# Substitutions in a nanobody against a DUF4180 domain-containing protein

The target was a DUF4180 domain-containing protein from Actinomycetes.

Target sequence: MHSRVLTLPVDGPVIAREADAIDVLGDAFAQEAELVAIPVERLDPEFFRLRSGLAGAVTQKFAQYGVQLAVVGDVSRWTAEPGPVADWVRESNQGRGLRFVADVAELDG

Starting nanobody, numbered sequentially: QVQLVESGGGLVQAGGSLRLSCAASGFTSSNYMDWWYRQAPGKEREWVAAISWDGSDTWYADSVKGRFTISRDNAKNTVYLQMNSLKPEDTAVYYCNVRVILGWGTYDNYWGQGTQVTVSA

Computed backbone of the complex, before any changes:
Amino acid sequence: MHSRVLTLPVDGPVIAREADAIDVLGDAFAQEAELVAIPVERLDPEFFRLRSGLAGAVTQKFAQYGVQLAVVGDVSRWTAEPGPVADWVRESNQGRGLRFVADVAELDG
Amino acid sequence: QVQLVESGGGLVQAGGSLRLSCAASGFTSSNYMDWWYRQAPGKEREWVAAISWDGSDTWYADSVKGRFTISRDNAKNTVYLQMNSLKPEDTAVYYCNVRVILGWGTYDNYWGQGTQVTVSA
């Protein structure tokens, strides 16, 4: 049951730095959410440039504080061709941490 | 064995201040964070504040922002909640909670027994 999911609205500040993840975690704590669903539109495109370190910084903070993270929406612009980002998305979905889903309804496992 | 002991509660007039303490012992992990919750009679428990292990990140519920400050002294393995400008609505049993993070969505969760805070009009 995923009754403790915080889904961020599509409209809002872009998550572009670690500090933005800290703010989102505060919202999760206020709602006692165990998972945060972030629309892909809320992520700076640097999130998908693995060398930028943004994805690592954000996911590490969520892991550090025990809150699961899902990216919601169409990520095909970054995964349409074989490569490190496509591998990363696939491998993430095979694990227990960061997930990529097309629609928030997919989190109702 | 993990143990949490809260202290510092009491009766105070509206506008007054109290400082709560949570002394922790028995932890074997450094990847944990401390939480304060409160529960008023007949109400659900609500989150108040949180602090990371090293004190670098702090969070507050909207109802207490600007009035409460969470801090920690790791030499004493103690977390504090400084409560200023207290209101009758802050009356509750305050609980210390520690989460030892084991992984994504997985943690051990420990609670203290609580300390009563009563704010009179």
């Amino acid at each position: 049951m995923h009754s403790r999911v915080l889904t961020l609205p599509v409209d809002g500040p872009v998550i572009a730095r670690e500090a933005d993840a800290i703010d989102v975690l505060g919202d999760a704590f206020a709602q006692e959410a165990e998972l945060v669903a972030i629309p892909v539109e809320r992520l700076d495109p640097e999130f998908f440039r693995l060398r930028s370190g943004l994805a690592g910084a954000v996911t590490q903070k969520f892991a550090q504080y025990g809150v699961q993270l899902a990216v919601v929406g169409d990520v095909s612009r970054w995964t349409a061709e074989p490569g490190p980002v496509a591998d990363w998305v696939r491998e993430s979905n095979q694990g227990r941490g960061l997930r990529f889903v097309a629609d928030v309804a997919e989190l109702d496992g | 064995q993990v143990q949490l002991v809260e202290s510092g509660g009491g009766l105070v007039q509206a506008g007054g201040s109290l400082r709560l303490s949570c002394a922790a012992s028995g932890f074997t992990s450094s990847n944990y964070m401390d939480w304060w919750y409160r529960q008023a009679p007949g109400k659900e428990r609500e989150w108040v504040a949180a602090i990371s292990w090293d004190g670098s990140d702090t969070w507050y519920a909207d109802s207490v922002k600007g009035r409460f400050t969470i801090s920690r002294d790791n030499a004493k393995n103690t977390v504090y909640l400084q409560m200023n400008s207290l209101k009758p609505e802050d009356t509750a049993v305050y609980y210390c909670n520690v989460r030892v993070i084991l992984g994504w969505g997985t943690y051990d969760n420990y609670w203290g027994q609580g300390t009563q805070v009563t704010v009179s009009a």

All structures and binding effects reported here were predicted rather than measured.

## CDR2 and the CDR3 tip

Once S52D, I101D and G103D were made, the binder was predicted to grip the target far more loosely than the parent sequence, meaning the best design so far. Binder Ser52 and Ile101 had rested against target Tyr65, with Ile101 also covering target Gly66 and Gly103 grazing it. The mutant could not be placed reliably, perhaps because carboxylates are costly to bury against an uncharged surface.

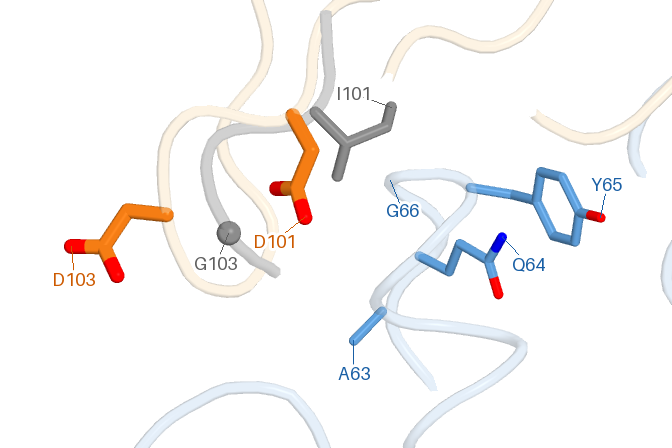
I101D and G103D near target Tyr65 and Gly66, with old side chains gray, new ones orange and target residues blue. Each close-up shows one of several predicted models, with close polar atoms joined by dashes; the description keeps to bonds found in a majority of the models.

The D57P/W104Y mutant was compared with the parent sequence, and its predicted binding was judged worse. Proline lay against target Ile22 and Tyr65 but forfeited the aspartate's salt bridge to Lys61 and hydrogen bond to Tyr65. Binder Tyr104 kept target Gln68, Arg96 and Gly97 but lost the tryptophan's reach to Thr59, Phe62, Ala63 and Val67.

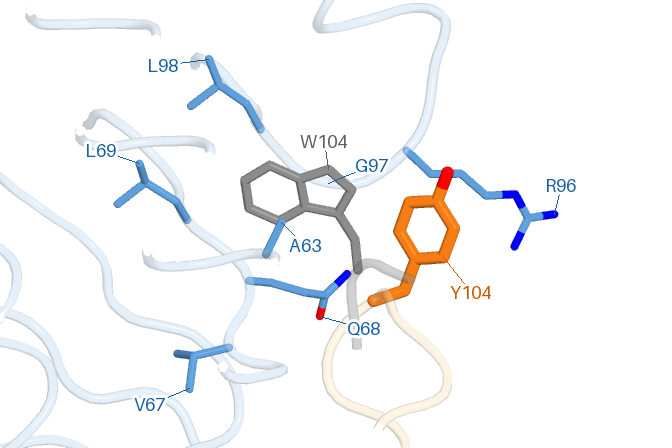
W104Y beside target Ala63, Val67, Gln68, Arg96 and Gly97.

For G103Y with W104Y, the computed result was poorer binding. Binder Tyr103 only brushed target Arg96, which was also the sole packing partner of Tyr104. A new contact between binder Ala50 and target Phe29 apparently did not compensate.

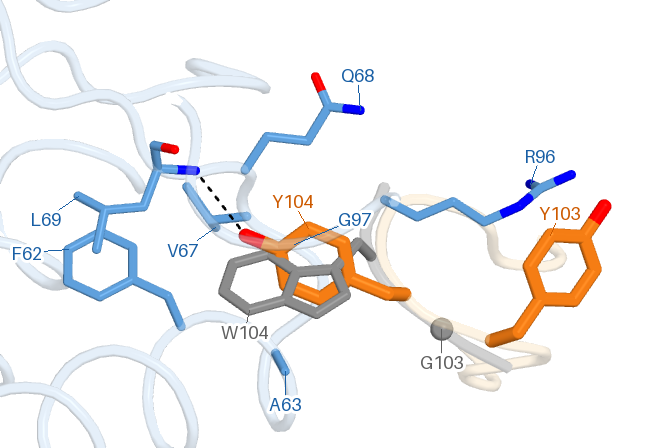
W104Y and G103Y near target Phe62, Gln68 and Arg96.

With S52F and D57P, the modelled complex seemed about as tightly bound, and the parent sequence was retained. Binder Phe52 covered target Gln64 as well as Tyr65, while Pro57 again exchanged polar bonds for contact with target Ile22. The added packing may have balanced the lost bonds.

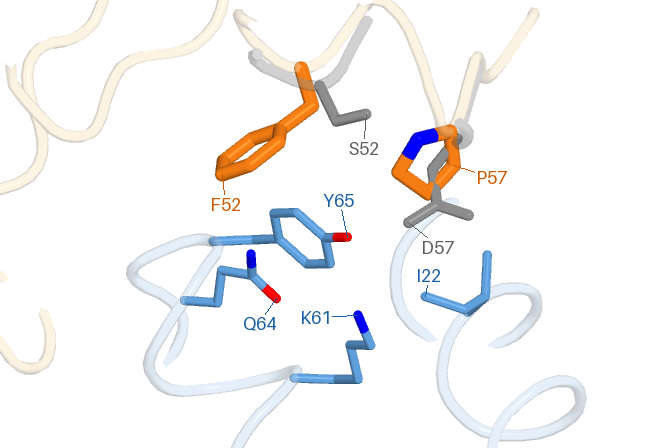
D57P and S52F beside target Ile22, Lys61, Gln64 and Tyr65.

Carrying D57N, I101L and G105T, the binder was expected to attach far less firmly. No dependable binding geometry emerged. Asparagine removed the charge that had paired with target Lys61, and the other substitutions reshaped the loop beside target Gly66, but their effects could not be separated.

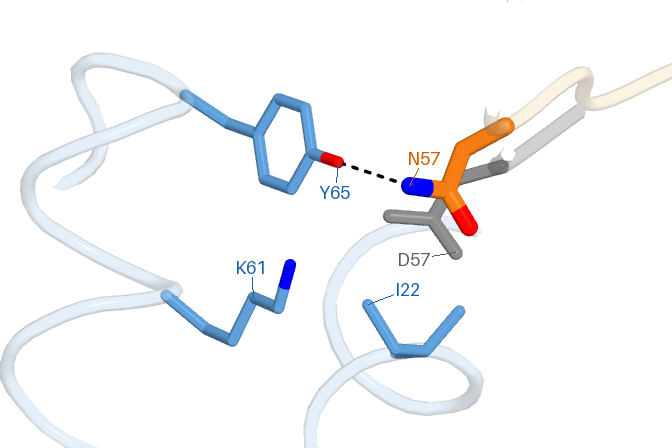
D57N near target Ile22, Lys61 and Tyr65.

## The helical face around target Phe29 and Tyr65

Once W59H and W104Q were introduced, the predicted grip loosened. Binder Trp59 had spanned target Ile22, Gly26, Phe29 and Tyr65 and hydrogen-bonded to the Ile22 backbone; histidine offered only packing against Ile22 and a hydrogen bond to Tyr65. Binder Gln104 scarcely reached target Gln68, and the nanobody shifted, plausibly because two broad anchors had gone.

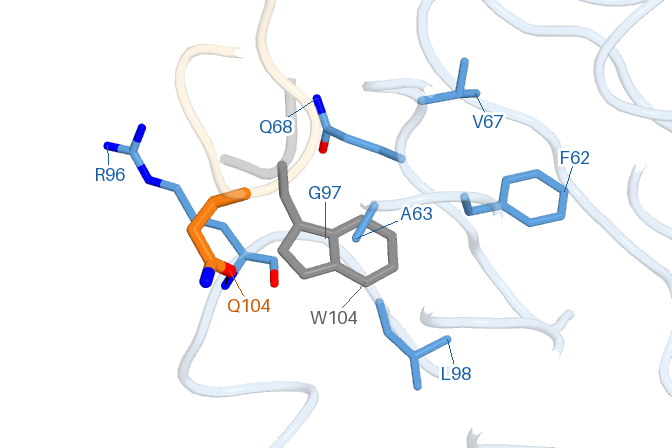
W104Q beside target Phe62, Val67, Gln68 and Arg96.

The S52E/G103V mutant was judged roughly equivalent in predicted binding and was not carried forward. Binder Glu52 hydrogen-bonded to target Tyr65 and took over the salt bridge to target Lys61 from binder Asp57, while Val103 found no lasting partner. The nanobody moved, bringing its Trp35 onto target Ile22, Leu25 and Gly26 but its Met33 off target Phe29. Gains and losses appeared to cancel.

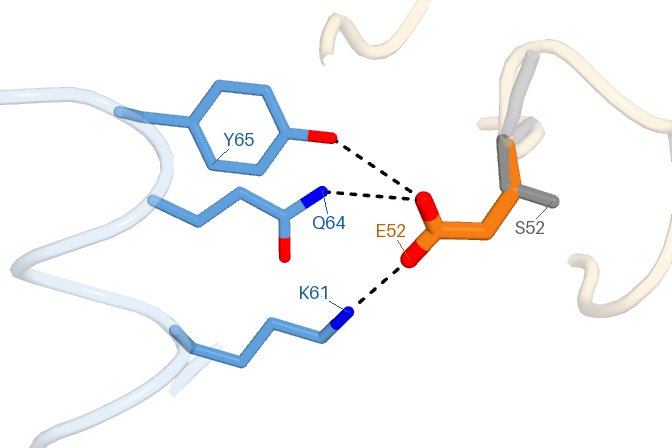
S52E near target Lys61, Gln64 and Tyr65, with the old binder superimposed on the new pose.

The net prediction for M33T with Y107S was poorer binding. Binder Met33 had bridged target Phe29 and Tyr65, whereas the shorter threonine reached only Tyr65. Binder position 107 lost just a glancing contact with target Glu34, so the broken bridge seemed the likelier cause, although it was not tested alone.

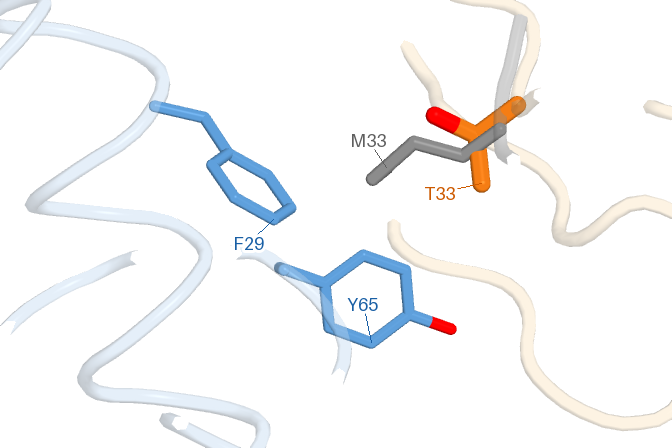
M33T beside target Phe29 and Tyr65.

With S52G, D57E and I101Y, the modelled complex seemed more loosely bound. Binder Glu57 preserved the aspartate's interactions, but Gly52 and Tyr101 no longer packed against target Tyr65. In the shifted complex, binder Trp104 lost target Phe62, Ala63 and Val67, which apparently outweighed new hydrogen bonds from binder Tyr107 to the target backbone.

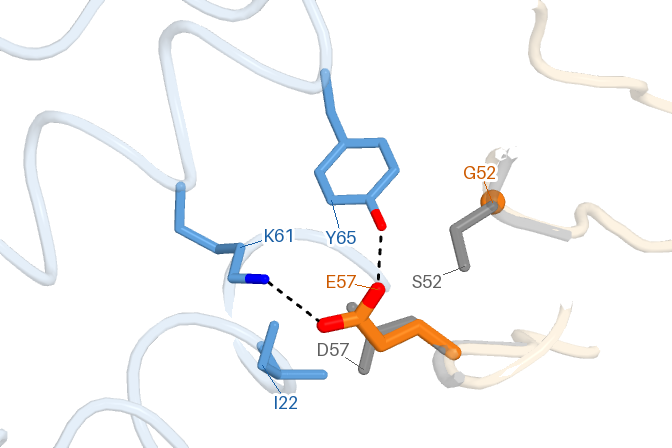
D57E and S52G near target Ile22, Lys61 and Tyr65.

Carrying N31Q, D57W and W104L, the binder was predicted to attach less firmly. Its placement was too uncertain to assign new contacts. Binder Asn31 had merely skimmed target Gln64, so losing the charge at 57 and the large ring at 104 offered a more plausible explanation.

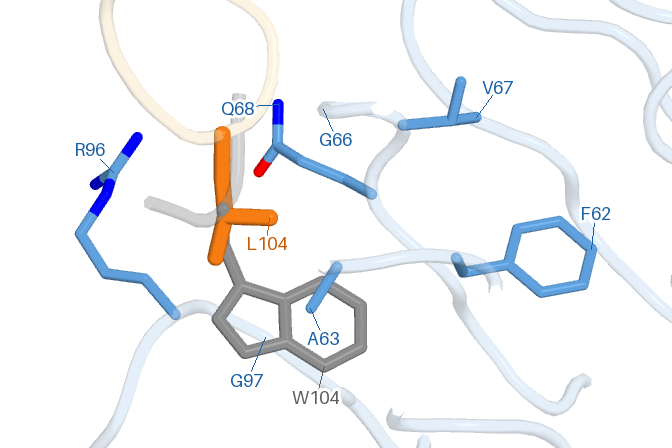
W104L near target Phe62, Ala63, Val67 and Gln68.

Once D57T, G103E and G105T were made, the expected grip was far looser, and no reliable pose was found. Binder Thr57 could not supply a salt bridge to target Lys61. Replacing both glycines may also have restricted the backbone turn that presented binder Trp104.

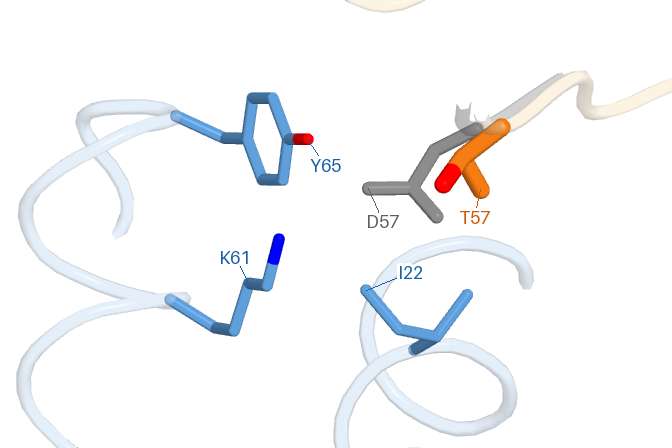
D57T near target Ile22, Lys61 and Tyr65, with the mutant superimposed on the earlier design's pose.

The A50F/S52M/W59Y mutant was assessed next, and its computed binding was judged worse. With no trustworthy pose, the cause remained uncertain. Binder Phe50 may have crowded target Phe29, and Tyr59 may have failed to reproduce the tryptophan's hydrogen bond to the backbone of target Ile22.

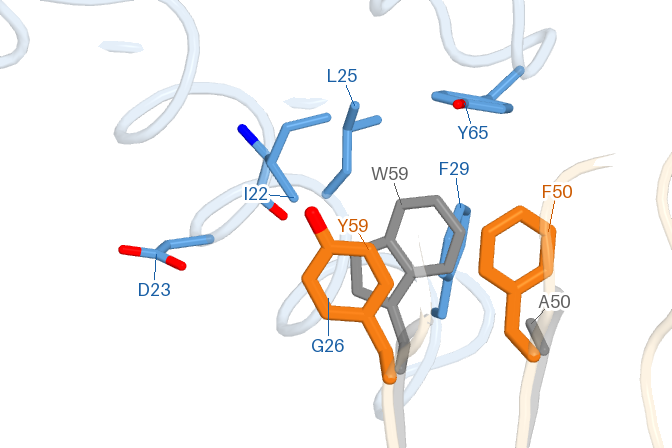
W59Y and A50F near target Ile22, Gly26 and Phe29, with the mutant superimposed on the earlier design's pose.

## CDR3 along target Ala63 to Gln68

For S52F with W104Y, the predicted result was improved binding, and this mutant became the parent sequence. Binder Phe52 lay across target Gln64 and Tyr65, while Tyr104 contacted target Ala63, Gly66, Val67, Gln68, Arg96 and Gly97. Binder Tyr107 gained hydrogen bonds to the backbone of target Tyr65 and Gly66. Both substitutions had appeared in earlier mutants that brought no gain, suggesting that their value depended on the accompanying residues.

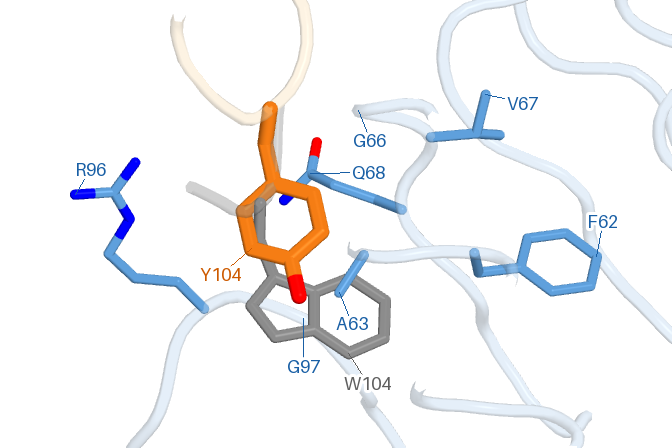
W104Y beside target Ala63, Gly66, Val67, Gln68, Arg96 and Gly97.

With D57P, G105Y and Y107R added, the modelled complex seemed far more tightly bound, and all three entered the parent sequence. Binder Gly105 had formed a backbone hydrogen bond with target Gly66; tyrosine instead lay against target Gln68, Arg96 and Gly97, hydrogen-bonding to Gln68 and the Gly97 backbone. Binder Tyr104 left target Gly66 and Arg96 but gained Phe62 and a backbone hydrogen bond with Val67. These gains presumably outweighed the polar bonds surrendered by binder Pro57, which still met target Tyr65, and Arg107, which had no stable partner.

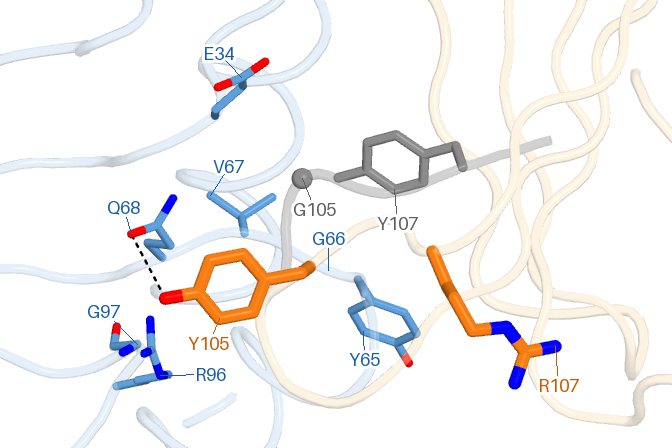
G105Y and Y107R near target Glu34, Gly66, Gln68, Arg96 and Gly97.

Carrying Y32P and G103Y, the binder was expected to attach far less firmly than the new parent sequence. Binder position 32 made no steady contact before or after, and Tyr103 only skimmed target Ala63, Gln64 and Gly66. Binder Tyr105, however, lost its hydrogen bonds to target Gln68 and Gly97, suggesting an indirect disturbance of the loop.

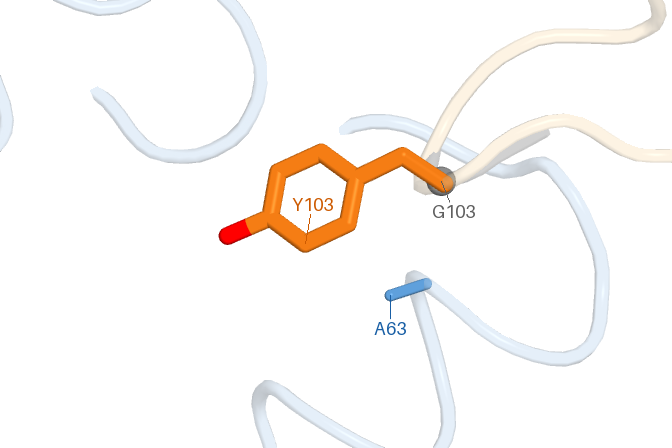
G103Y beside target Ala63.

Once M33F, D34Y and G103Y were made, the predicted grip was looser than that of the parent sequence. Binder Phe33 still bridged target Phe29 and Tyr65, and position 34 stayed out of contact. Binder Tyr103 packed against target Ala63, with which Tyr104 gained a backbone hydrogen bond, but Tyr105 lost its hold on target Gly97. Bulk at 103 may again have unsettled the loop, although G103Y was never isolated.

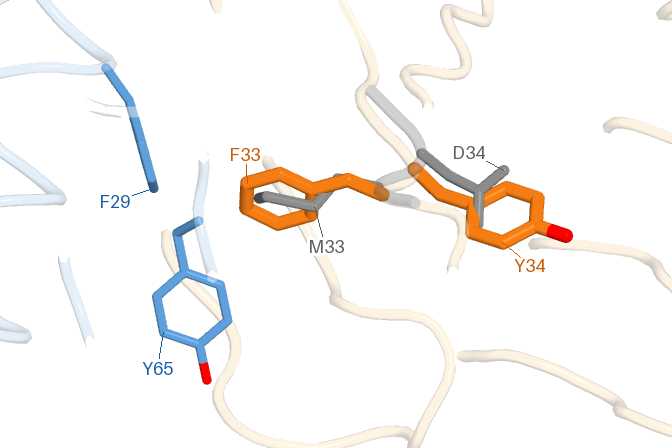
M33F and D34Y near target Phe29 and Tyr65.

## The interface as a whole

The best design carried S52F, D57P, W104Y, G105Y and Y107R. It was predicted to bind far better than the starting nanobody, with moderate confidence in the modelled interface.

Final sequence: QVQLVESGGGLVQAGGSLRLSCAASGFTSSNYMDWWYRQAPGKEREWVAAIFWDGSPTWYADSVKGRFTISRDNAKNTVYLQMNSLKPEDTAVYYCNVRVILGYYTRDNYWGQGTQVTVSA

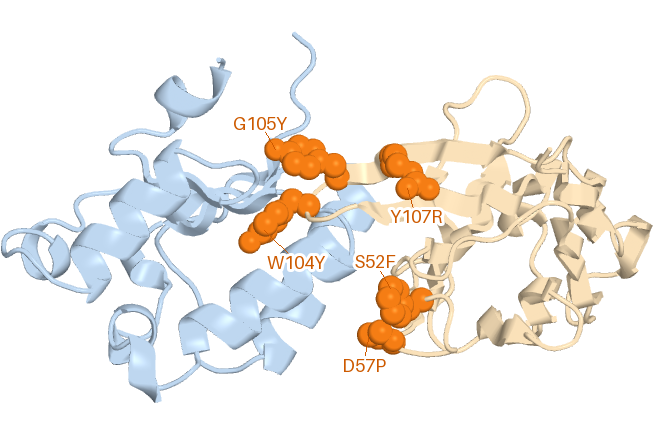
The final complex, with the target pale blue, the binder pale orange and side chains that differ from the start as orange spheres.

The predictions favored a largely hydrophobic, aromatic surface over the target's helices. Binder Met33, Trp35, Trp47 and Trp59 surrounded target Phe29, while binder Met33, Phe52, Pro57, Trp59 and Ile101 enclosed target Tyr65. Framework Arg45 added a salt bridge to target Glu32, whereas the bridge to target Lys61 was dispensable in designs carrying Phe52 and Pro57.

In CDR3, the models favored tyrosines at 104 and 105, in combination with the other retained substitutions. Together they supplied ring packing and hydrogen bonds around target Val67, Gln68 and Gly97. The predictions disfavored combinations that shortened Met33, replaced Trp59 or Ile101, removed the aromatic ring at 104, or put tyrosine or an acidic residue in place of Gly103. Because every mutant carried several substitutions, these preferences applied more securely to combinations than to single residues.